A tryptophan, lying beside a phenylalanine in a short helix, is the most distinctive residue of this site on a 4Fe4S-binding SPASM domain-containing protein from Sulfolobaceae. The designs below are 77-residue minibinders against it. All structures and binding outcomes here come from computation, and none from experiment.

Target sequence: MDTDILYSRIPIPTNWGEVGLVIAPNGDIYPGSEATSIPLSKLGNIKNDSLVEIWFSNPLLNKIRSLSFLREPCKSCEVKKLCRGGFRFNAYITKNDLFAPDPSCQLVKDYIGKS

Starting binder: QFLHNLEGKNISLREEKDDNGEDILVIEAYFGDDDEEEKKKKREILNIIKKQLKKSKRIKKKIKKAIIKNIDEILSL

Modelled complex:
């Protein structure tokens, strides 16, 4: 696949579970900076929970890392390991669902239009 | 620069690779435009993280020592 074509077609990839954790001033722990606006993405609070245990063992992070959350068309997508289901913020604000396909993806739009 | 300003209220813990491909942990915290109450909250969180890291058995000793030094440097600001 041509690299230029690939970049023009892939939404912003999720990096939750891949790069680190964010701790908000109230101690709440999130999988990324944008996730601080998504209550459902809260992983715990530093005052009660271990960062290290969250990083290695948190069910949401492990579900994201494994790509087990992917649905069609992303589950069968040729570039799923690069895209990783697209941007979780887009799924949240559009579908109120952390695990929905990213609706900014044209392949997702085409799939939904068929059903 | 602009994205750093948006993240200025939060503390982040990131996993990176060193030159040998081994995992390392890096703490980022910014005190730039913080008032004294915000600085106090960040210092409290950093101390909690430090305590947790000292107790953890899941982190290699070399990595643990490095990130605690990183935290201590931040706390000295």
């Amino acid at each position: 696949m041509d690299t230029d074509i690939l970049y023009s077609r892939i939404p912003i990839p999720t990096n939750w579970g891949e790069v680190g954790l964010v701790i908000a001033p109230n101690g709440d722990i999130y999988p990324g900076s944008e996730a601080t606006s998504i209550p459902l993405s809260k992983l715990g609070n530093i005052k009660n929970d271990s960062l290290v245990e969250i990083w290695f063992s948190n069910p949401l992070l492990n579900k994201i890392r494994s790509l087990s959350f992917l649905r069609e068309p992303c589950k069968s997508c040729e570039v799923k390991k690069l895209c990783r289901g697209g941007f979780r913020f887009n799924a949240y604000i559009t579908k109120n669902d952390l695990f929905a396909p990213d609706p900014s993806c044209q392949l997702v739009k085409d799939y939904i239009g068929k059903s | 620069q602009f994205l750093h300003n948006l993240e200025g209220k939060n503390i982040s813990l990131r996993e990176e690779k060193d030159d040998n491909g081994e995992d390392i942990l890096v703490i980022e915290a910014y005190f730039g435009d913080d008032d004294e109450e915000e600085k106090k909250k960040k210092r409290e969180i950093l101390n909690i993280i430090k305590k947790q890291l000292k107790k953890s058995k899941r982190i290699k000793k070399k990595i643990k020592k490095a990130i605690i030094k990183n935290i201590d440097e931040i706390l000295s600001l």

In the starting model, the binder's first strand pairs with the target, with I11, L13 and E15 making backbone hydrogen bonds to target I23, L21 and V19. The binder's first helix brings I45, I48 and I49 against target I23, P25, I46 and L51, while its Q52 hydrogen-bonds to the target's backbone. In the following loop, binder R58 forms a salt bridge with target E53.

Each trial makes one or more replacements in the baseline, the best binder so far, and is compared with it.

What does I45M do in the binder's first helix?

Result: Predicted affinity is lower. The isoleucine rests against target I23 and P25, whereas the methionine finds no lasting contact and the binder takes a different pose. A flexible, unbranched chain may fill this spot less well than a compact, branched one. The starting design remains the baseline.

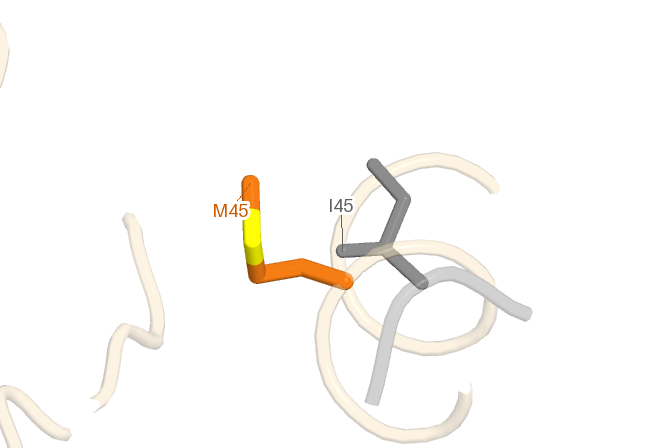
I45M, with the old binder overlaid on the new pose and no target residue near enough to draw; close-ups show the old side chain in gray, the new in orange and any target residues in blue. These views use one predicted model apiece and draw its polar contacts as dashes; only those that persist from model to model count as bonds in the text.

How does the neighbouring replacement E44K fare?

Result: The modelled interface deteriorates sharply. The glutamate only grazes target K47, yet with lysine the binder can no longer be placed reliably. Putting a positive charge near a target lysine plausibly turns attraction into repulsion. E44 stays.

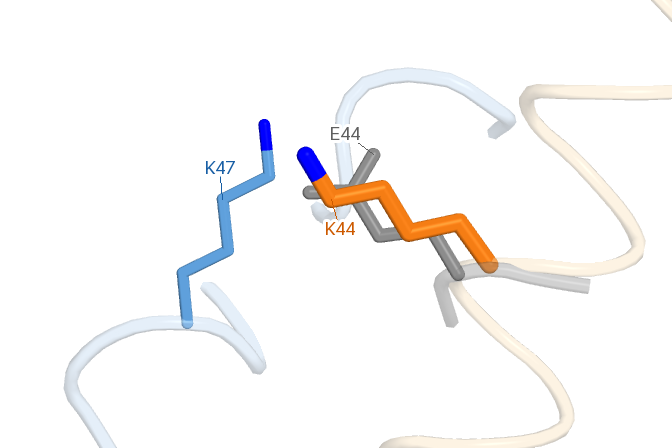
E44K beside target K47.

What comes of E7P+L25W, in a loop and the second strand?

Result: The pair outperforms the baseline in silico. Proline gives up the glutamate's contact with target S33. At binder position 25, where leucine has no regular partner, tryptophan reaches target W55 and F56. Burying aromatic surface is the likely benefit, although neither replacement is tested alone. Both enter the baseline.

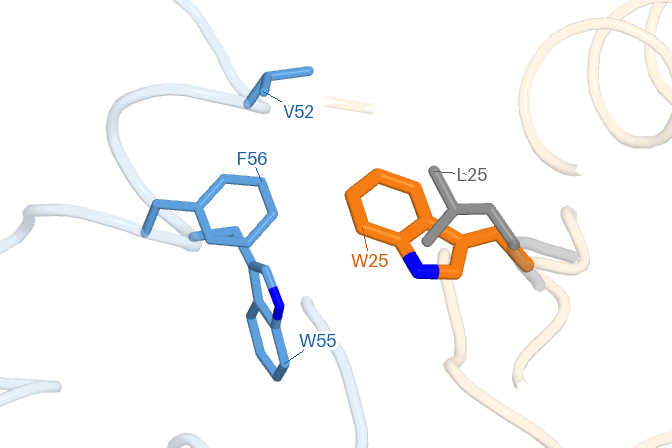
L25W with target V52, W55 and F56.

How does I45M behave on this new baseline?

Result: Predicted binding is greatly reduced. Here the isoleucine touches target I46 as well as I23 and P25. Methionine again holds none of these and the pose changes, which suggests that shape matters as well as hydrophobicity. I45 is retained.

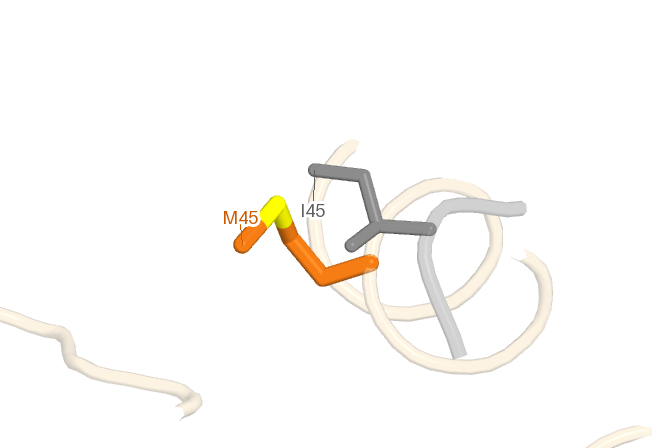
I45M, with the old binder overlaid on the new pose and no target residue in range.

What about R14Q+L53Y, in the first strand and first helix?

Result: The modelled interaction gets much weaker. Binder R14 only brushes target V19 and G20, and binder L53 only brushes target V52. Neither new side chain keeps a contact, and the binder sits differently. Such faint contacts do not explain so large a loss, and either replacement could be responsible. Both are dropped.

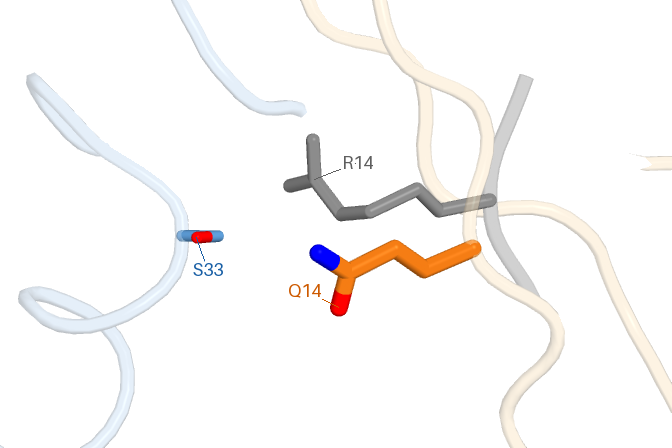
R14Q and target S33, with the old binder overlaid on the new pose.

What happens with R58N, in the loop after the first helix?

Result: This variant underperforms badly in silico. Besides its salt bridge to target E53, the arginine lies against target F56 and hydrogen-bonds to target S57. Asparagine keeps none of this, and the pose changes. It is probably too short to span these partners, and it has no charge to offer the glutamate. R58 stays.

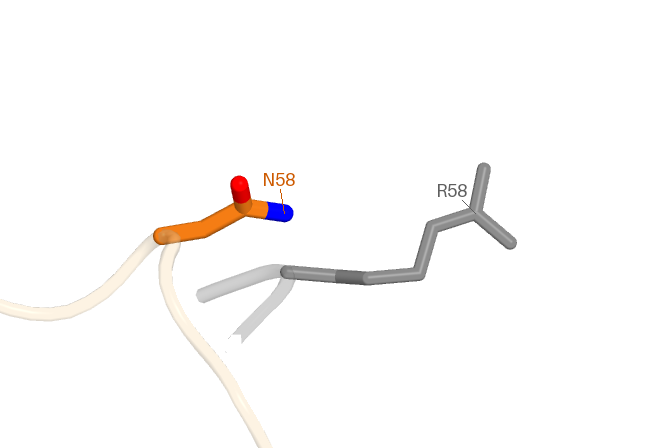
R58N, with the old binder overlaid on the new pose and no target residue close enough to show.

How does S56V, in the same loop, compare?

Result: Predicted affinity is far lower. The serine sits against target V52, and with valine no dependable binding arrangement emerges. A hydrophobic neighbour might seem to invite valine, but its branched side chain may crowd the spot or disturb the loop's shape. The baseline keeps serine.

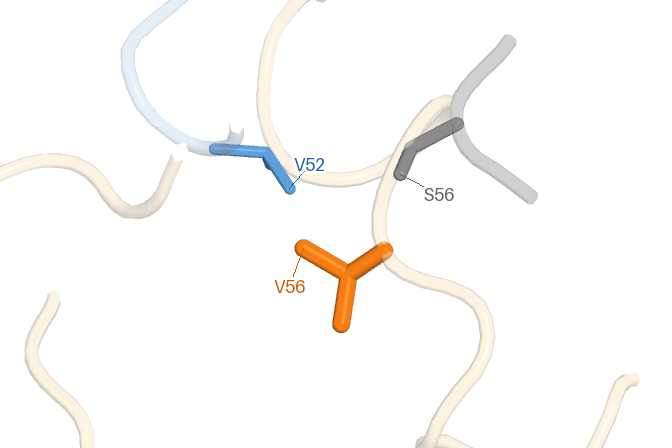
S56V and target V52, with the variant overlaid on the baseline's pose.

What is the effect of S12L in the first strand?

Result: The modelled interface improves. Serine makes only a glancing contact with target L21, while leucine settles against target V22. The larger nonpolar side chain presumably buries more surface alongside the paired strands. S12L is carried forward.

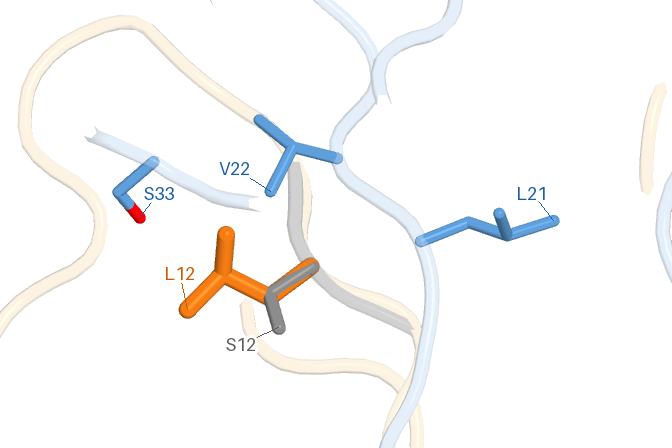
S12L among target L21, V22 and S33.

Where does R58V lead?

Result: Predicted binding is severely reduced. Valine loses the arginine's links to target E53, F56 and S57, and the pose shifts. Binder W25 also parts from target W55, binder Q52 from target S50, and binder S56 from target V52. As with asparagine, a short, uncharged residue seems unable to anchor this side of the interface. The baseline is unchanged.

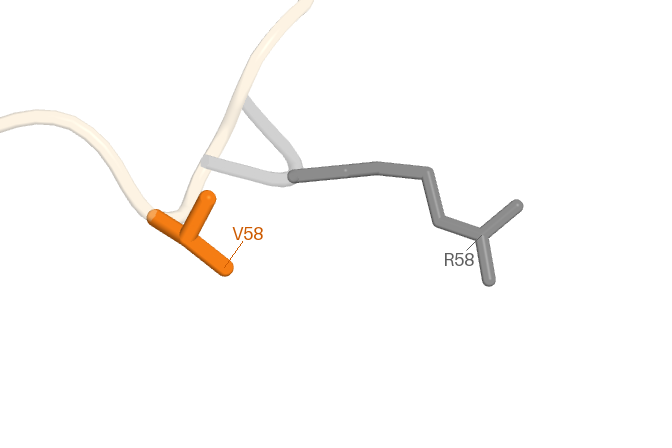
R58V, with the old binder overlaid on the new pose and no target residue within drawing distance.

What does L13Y do in the first strand?

Result: The variant falls far below the baseline in silico. The leucine pairs its backbone with target L21 and sets its side chain against target L51. With tyrosine, the model has no trustworthy placement for the binder. A rigid ring with a polar tip may fit this aliphatic patch poorly. L13 stays.

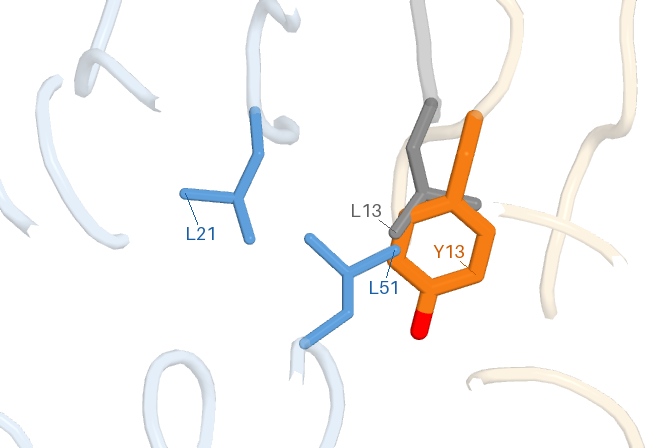
L13Y with target L21 and L51, the variant overlaid on the baseline's pose.

And I11Y, two residues earlier?

Result: The modelled interaction becomes far weaker. The isoleucine engages target I23 through both backbone and side chain, and tyrosine leaves the binding geometry uncertain. Its backbone could in principle make the same hydrogen bond, so the ring's bulk is the likelier problem. I11 is kept.

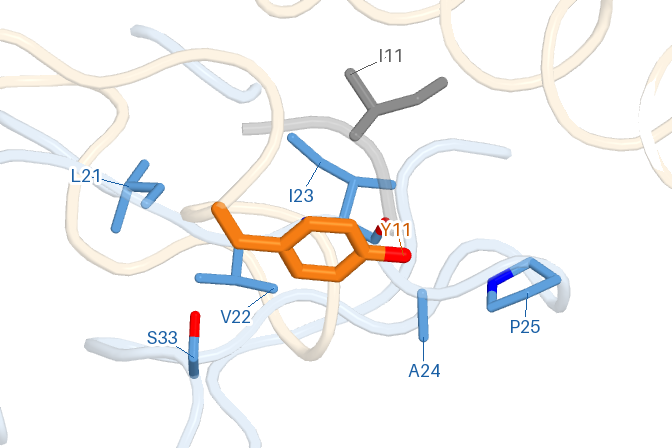
I11Y near target L21, V22, I23, A24, P25 and S33, the variant overlaid on the baseline's pose.

How does E15L, further along that strand, turn out?

Result: Predicted affinity is higher. The backbone hydrogen bond to target V19 survives, and leucine adds a contact with target W55 that glutamate lacks. Binder L13 also comes to rest against target L21. A nonpolar side chain probably suits the tryptophan's ring better than a carboxylate does. E15L joins the baseline.

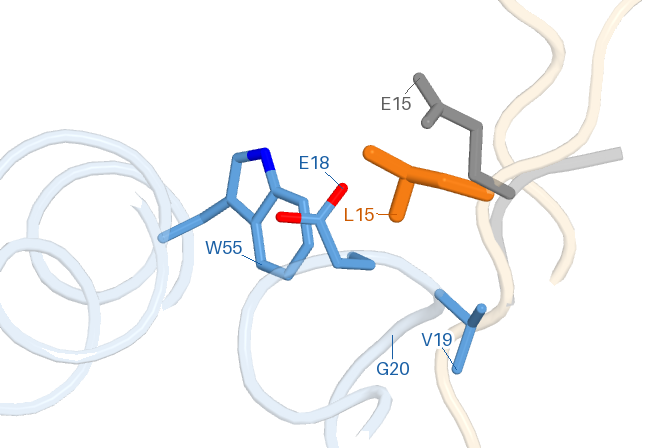
E15L with target E18, V19, G20 and W55.

What follows from F2Y+R58K, both in loops?

Result: Predicted binding is essentially unchanged. Neither aromatic residue at binder position 2 engages the target consistently. Lysine preserves the salt bridge to target E53 and the contacts with target E53 and F56, but loses the hydrogen bond to target S57. Set beside asparagine and valine, this suggests that length and positive charge count for more than that bond. Neither replacement is adopted.

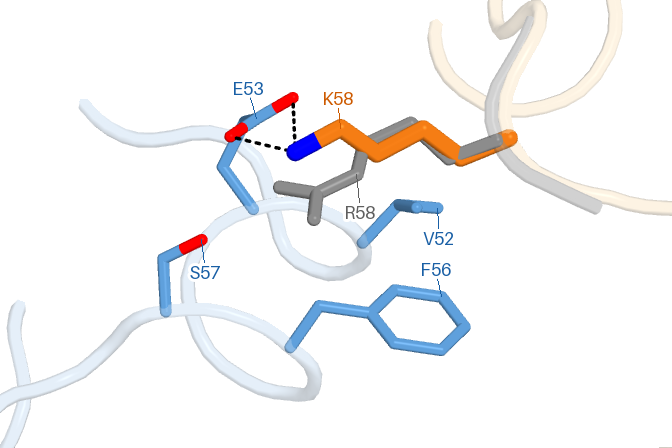
R58K with target V52, E53, F56 and S57.

What does K41D+I49Q do to the first helix's fit?

Result: The modelled interface deteriorates markedly. Binder K41 only skims target P25, whereas binder I49 nestles against target I46 and L51. Both new residues lack stable contacts, and the binder adopts another pose. A polar amide facing a hydrophobic patch is the more obvious suspect, but the charge reversal could also contribute. Both are discarded.

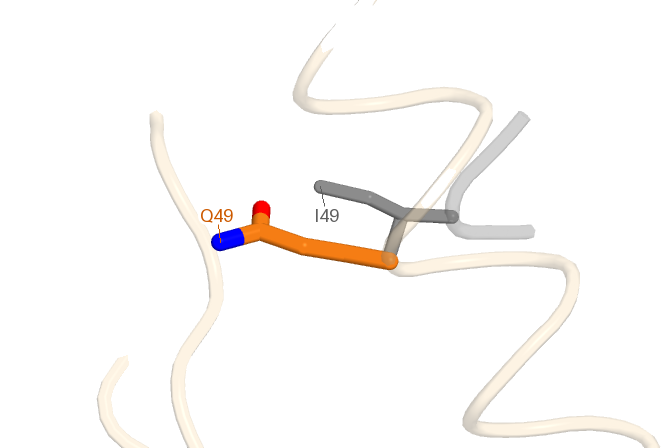
I49Q, with the old binder overlaid on the new pose and no target residue near enough to appear.

How does the loop replacement I59L fare?

Result: Predicted affinity stays about level. Like isoleucine, leucine touches target F56, and it also reaches target V52. Binder R58 gains contact with that valine while binder S56 loses it, so the packing appears merely redistributed. The baseline retains I59.

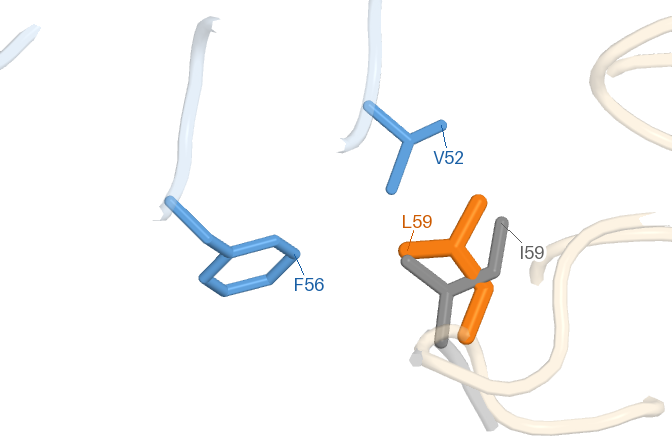
I59L beside target V52 and F56.

What happens with L13H+W25I, one in each of the first two strands?

Result: The pair underperforms heavily in silico. In the baseline, binder L13 meets target L21 and L51, and binder W25 covers target W55 and F56. The variant yields no reliable pose. Histidine may, like tyrosine, be too polar and ring-shaped for position 13, and isoleucine may be too small to reach the aromatic pair. Their effects cannot be separated, and neither is kept.

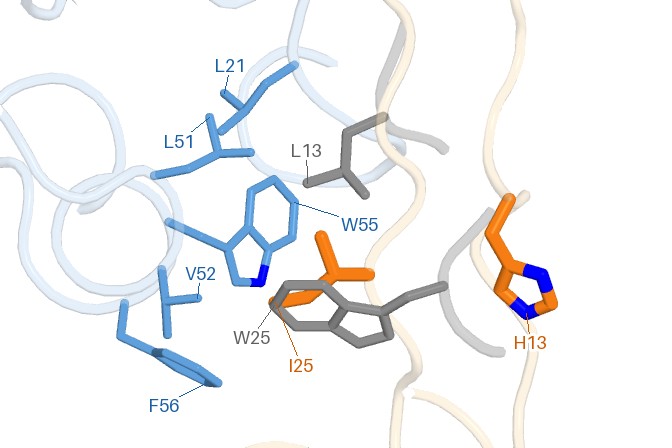
L13H+W25I with target L21, L51, V52, W55 and F56, the variant overlaid on the baseline's pose.

What about K9V, in the loop before the first strand?

Result: Predicted binding is much reduced. Lysine lightly touches target P25, while valine lies against target S33. Binder N10 moves from target V22 to P25, and binder L13 loses its side-chain contact with target L21. The new contact may come at the price of a poorer fit along the strand. K9 stays.

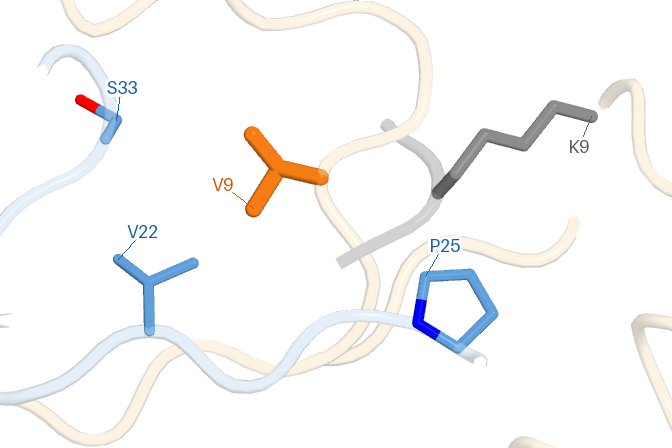
K9V with target V22, P25 and S33.

What does F2A do near the binder's N-terminus?

Result: The modelled interaction is about as strong as before. Neither phenylalanine nor alanine holds a contact with the target, so this position appears to matter little to the interface. The replacement is not carried forward.

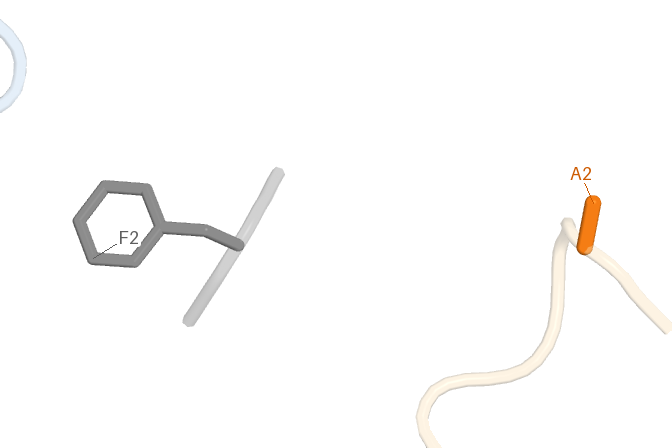
F2A, with the old binder overlaid on the new pose and no target residue in range.

The best design overall carries E7P+S12L+E15L+L25W. Its predicted binding is far better than the starting design's, and its interface is modelled with confidence.

Final binder: QFLHNLPGKNILLRLEKDDNGEDIWVIEAYFGDDDEEEKKKKREILNIIKKQLKKSKRIKKKIKKAIIKNIDEILSL

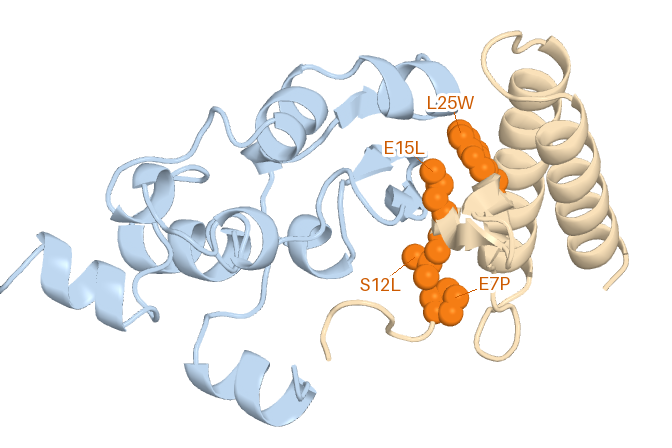
The whole final complex, with the target pale blue, the binder pale orange and the side chains that differ from the start as orange spheres.

For this target, the predictions favor a binder strand that pairs with target V19, L21 and I23 and carries aliphatic side chains: isoleucine at binder position 11 and leucine at 12, 13 and 15. The leucines at 12 and 15 cover target V22 and W55. Tryptophan at binder position 25 adds cover over target W55 and F56, though its benefit is seen only together with E7P.

In the binder's helix, the favored designs keep isoleucines at 45, 48 and 49 against the patch formed by target I23, P25, I46 and L51, with binder Q52 hydrogen-bonding to the backbone of target I46, D49 and L51. In the loop beyond, they favor a small serine at binder position 56, a long, positive arginine or lysine at 58 for target E53, and isoleucine or leucine at 59 against target F56.

The predictions argue against tyrosine at binder positions 11 and 13, methionine at 45, valine at 9 or 56, and short, uncharged residues at 58. They also disfavor lysine at binder position 44, near target K47, and, less certainly, a polar residue at 49.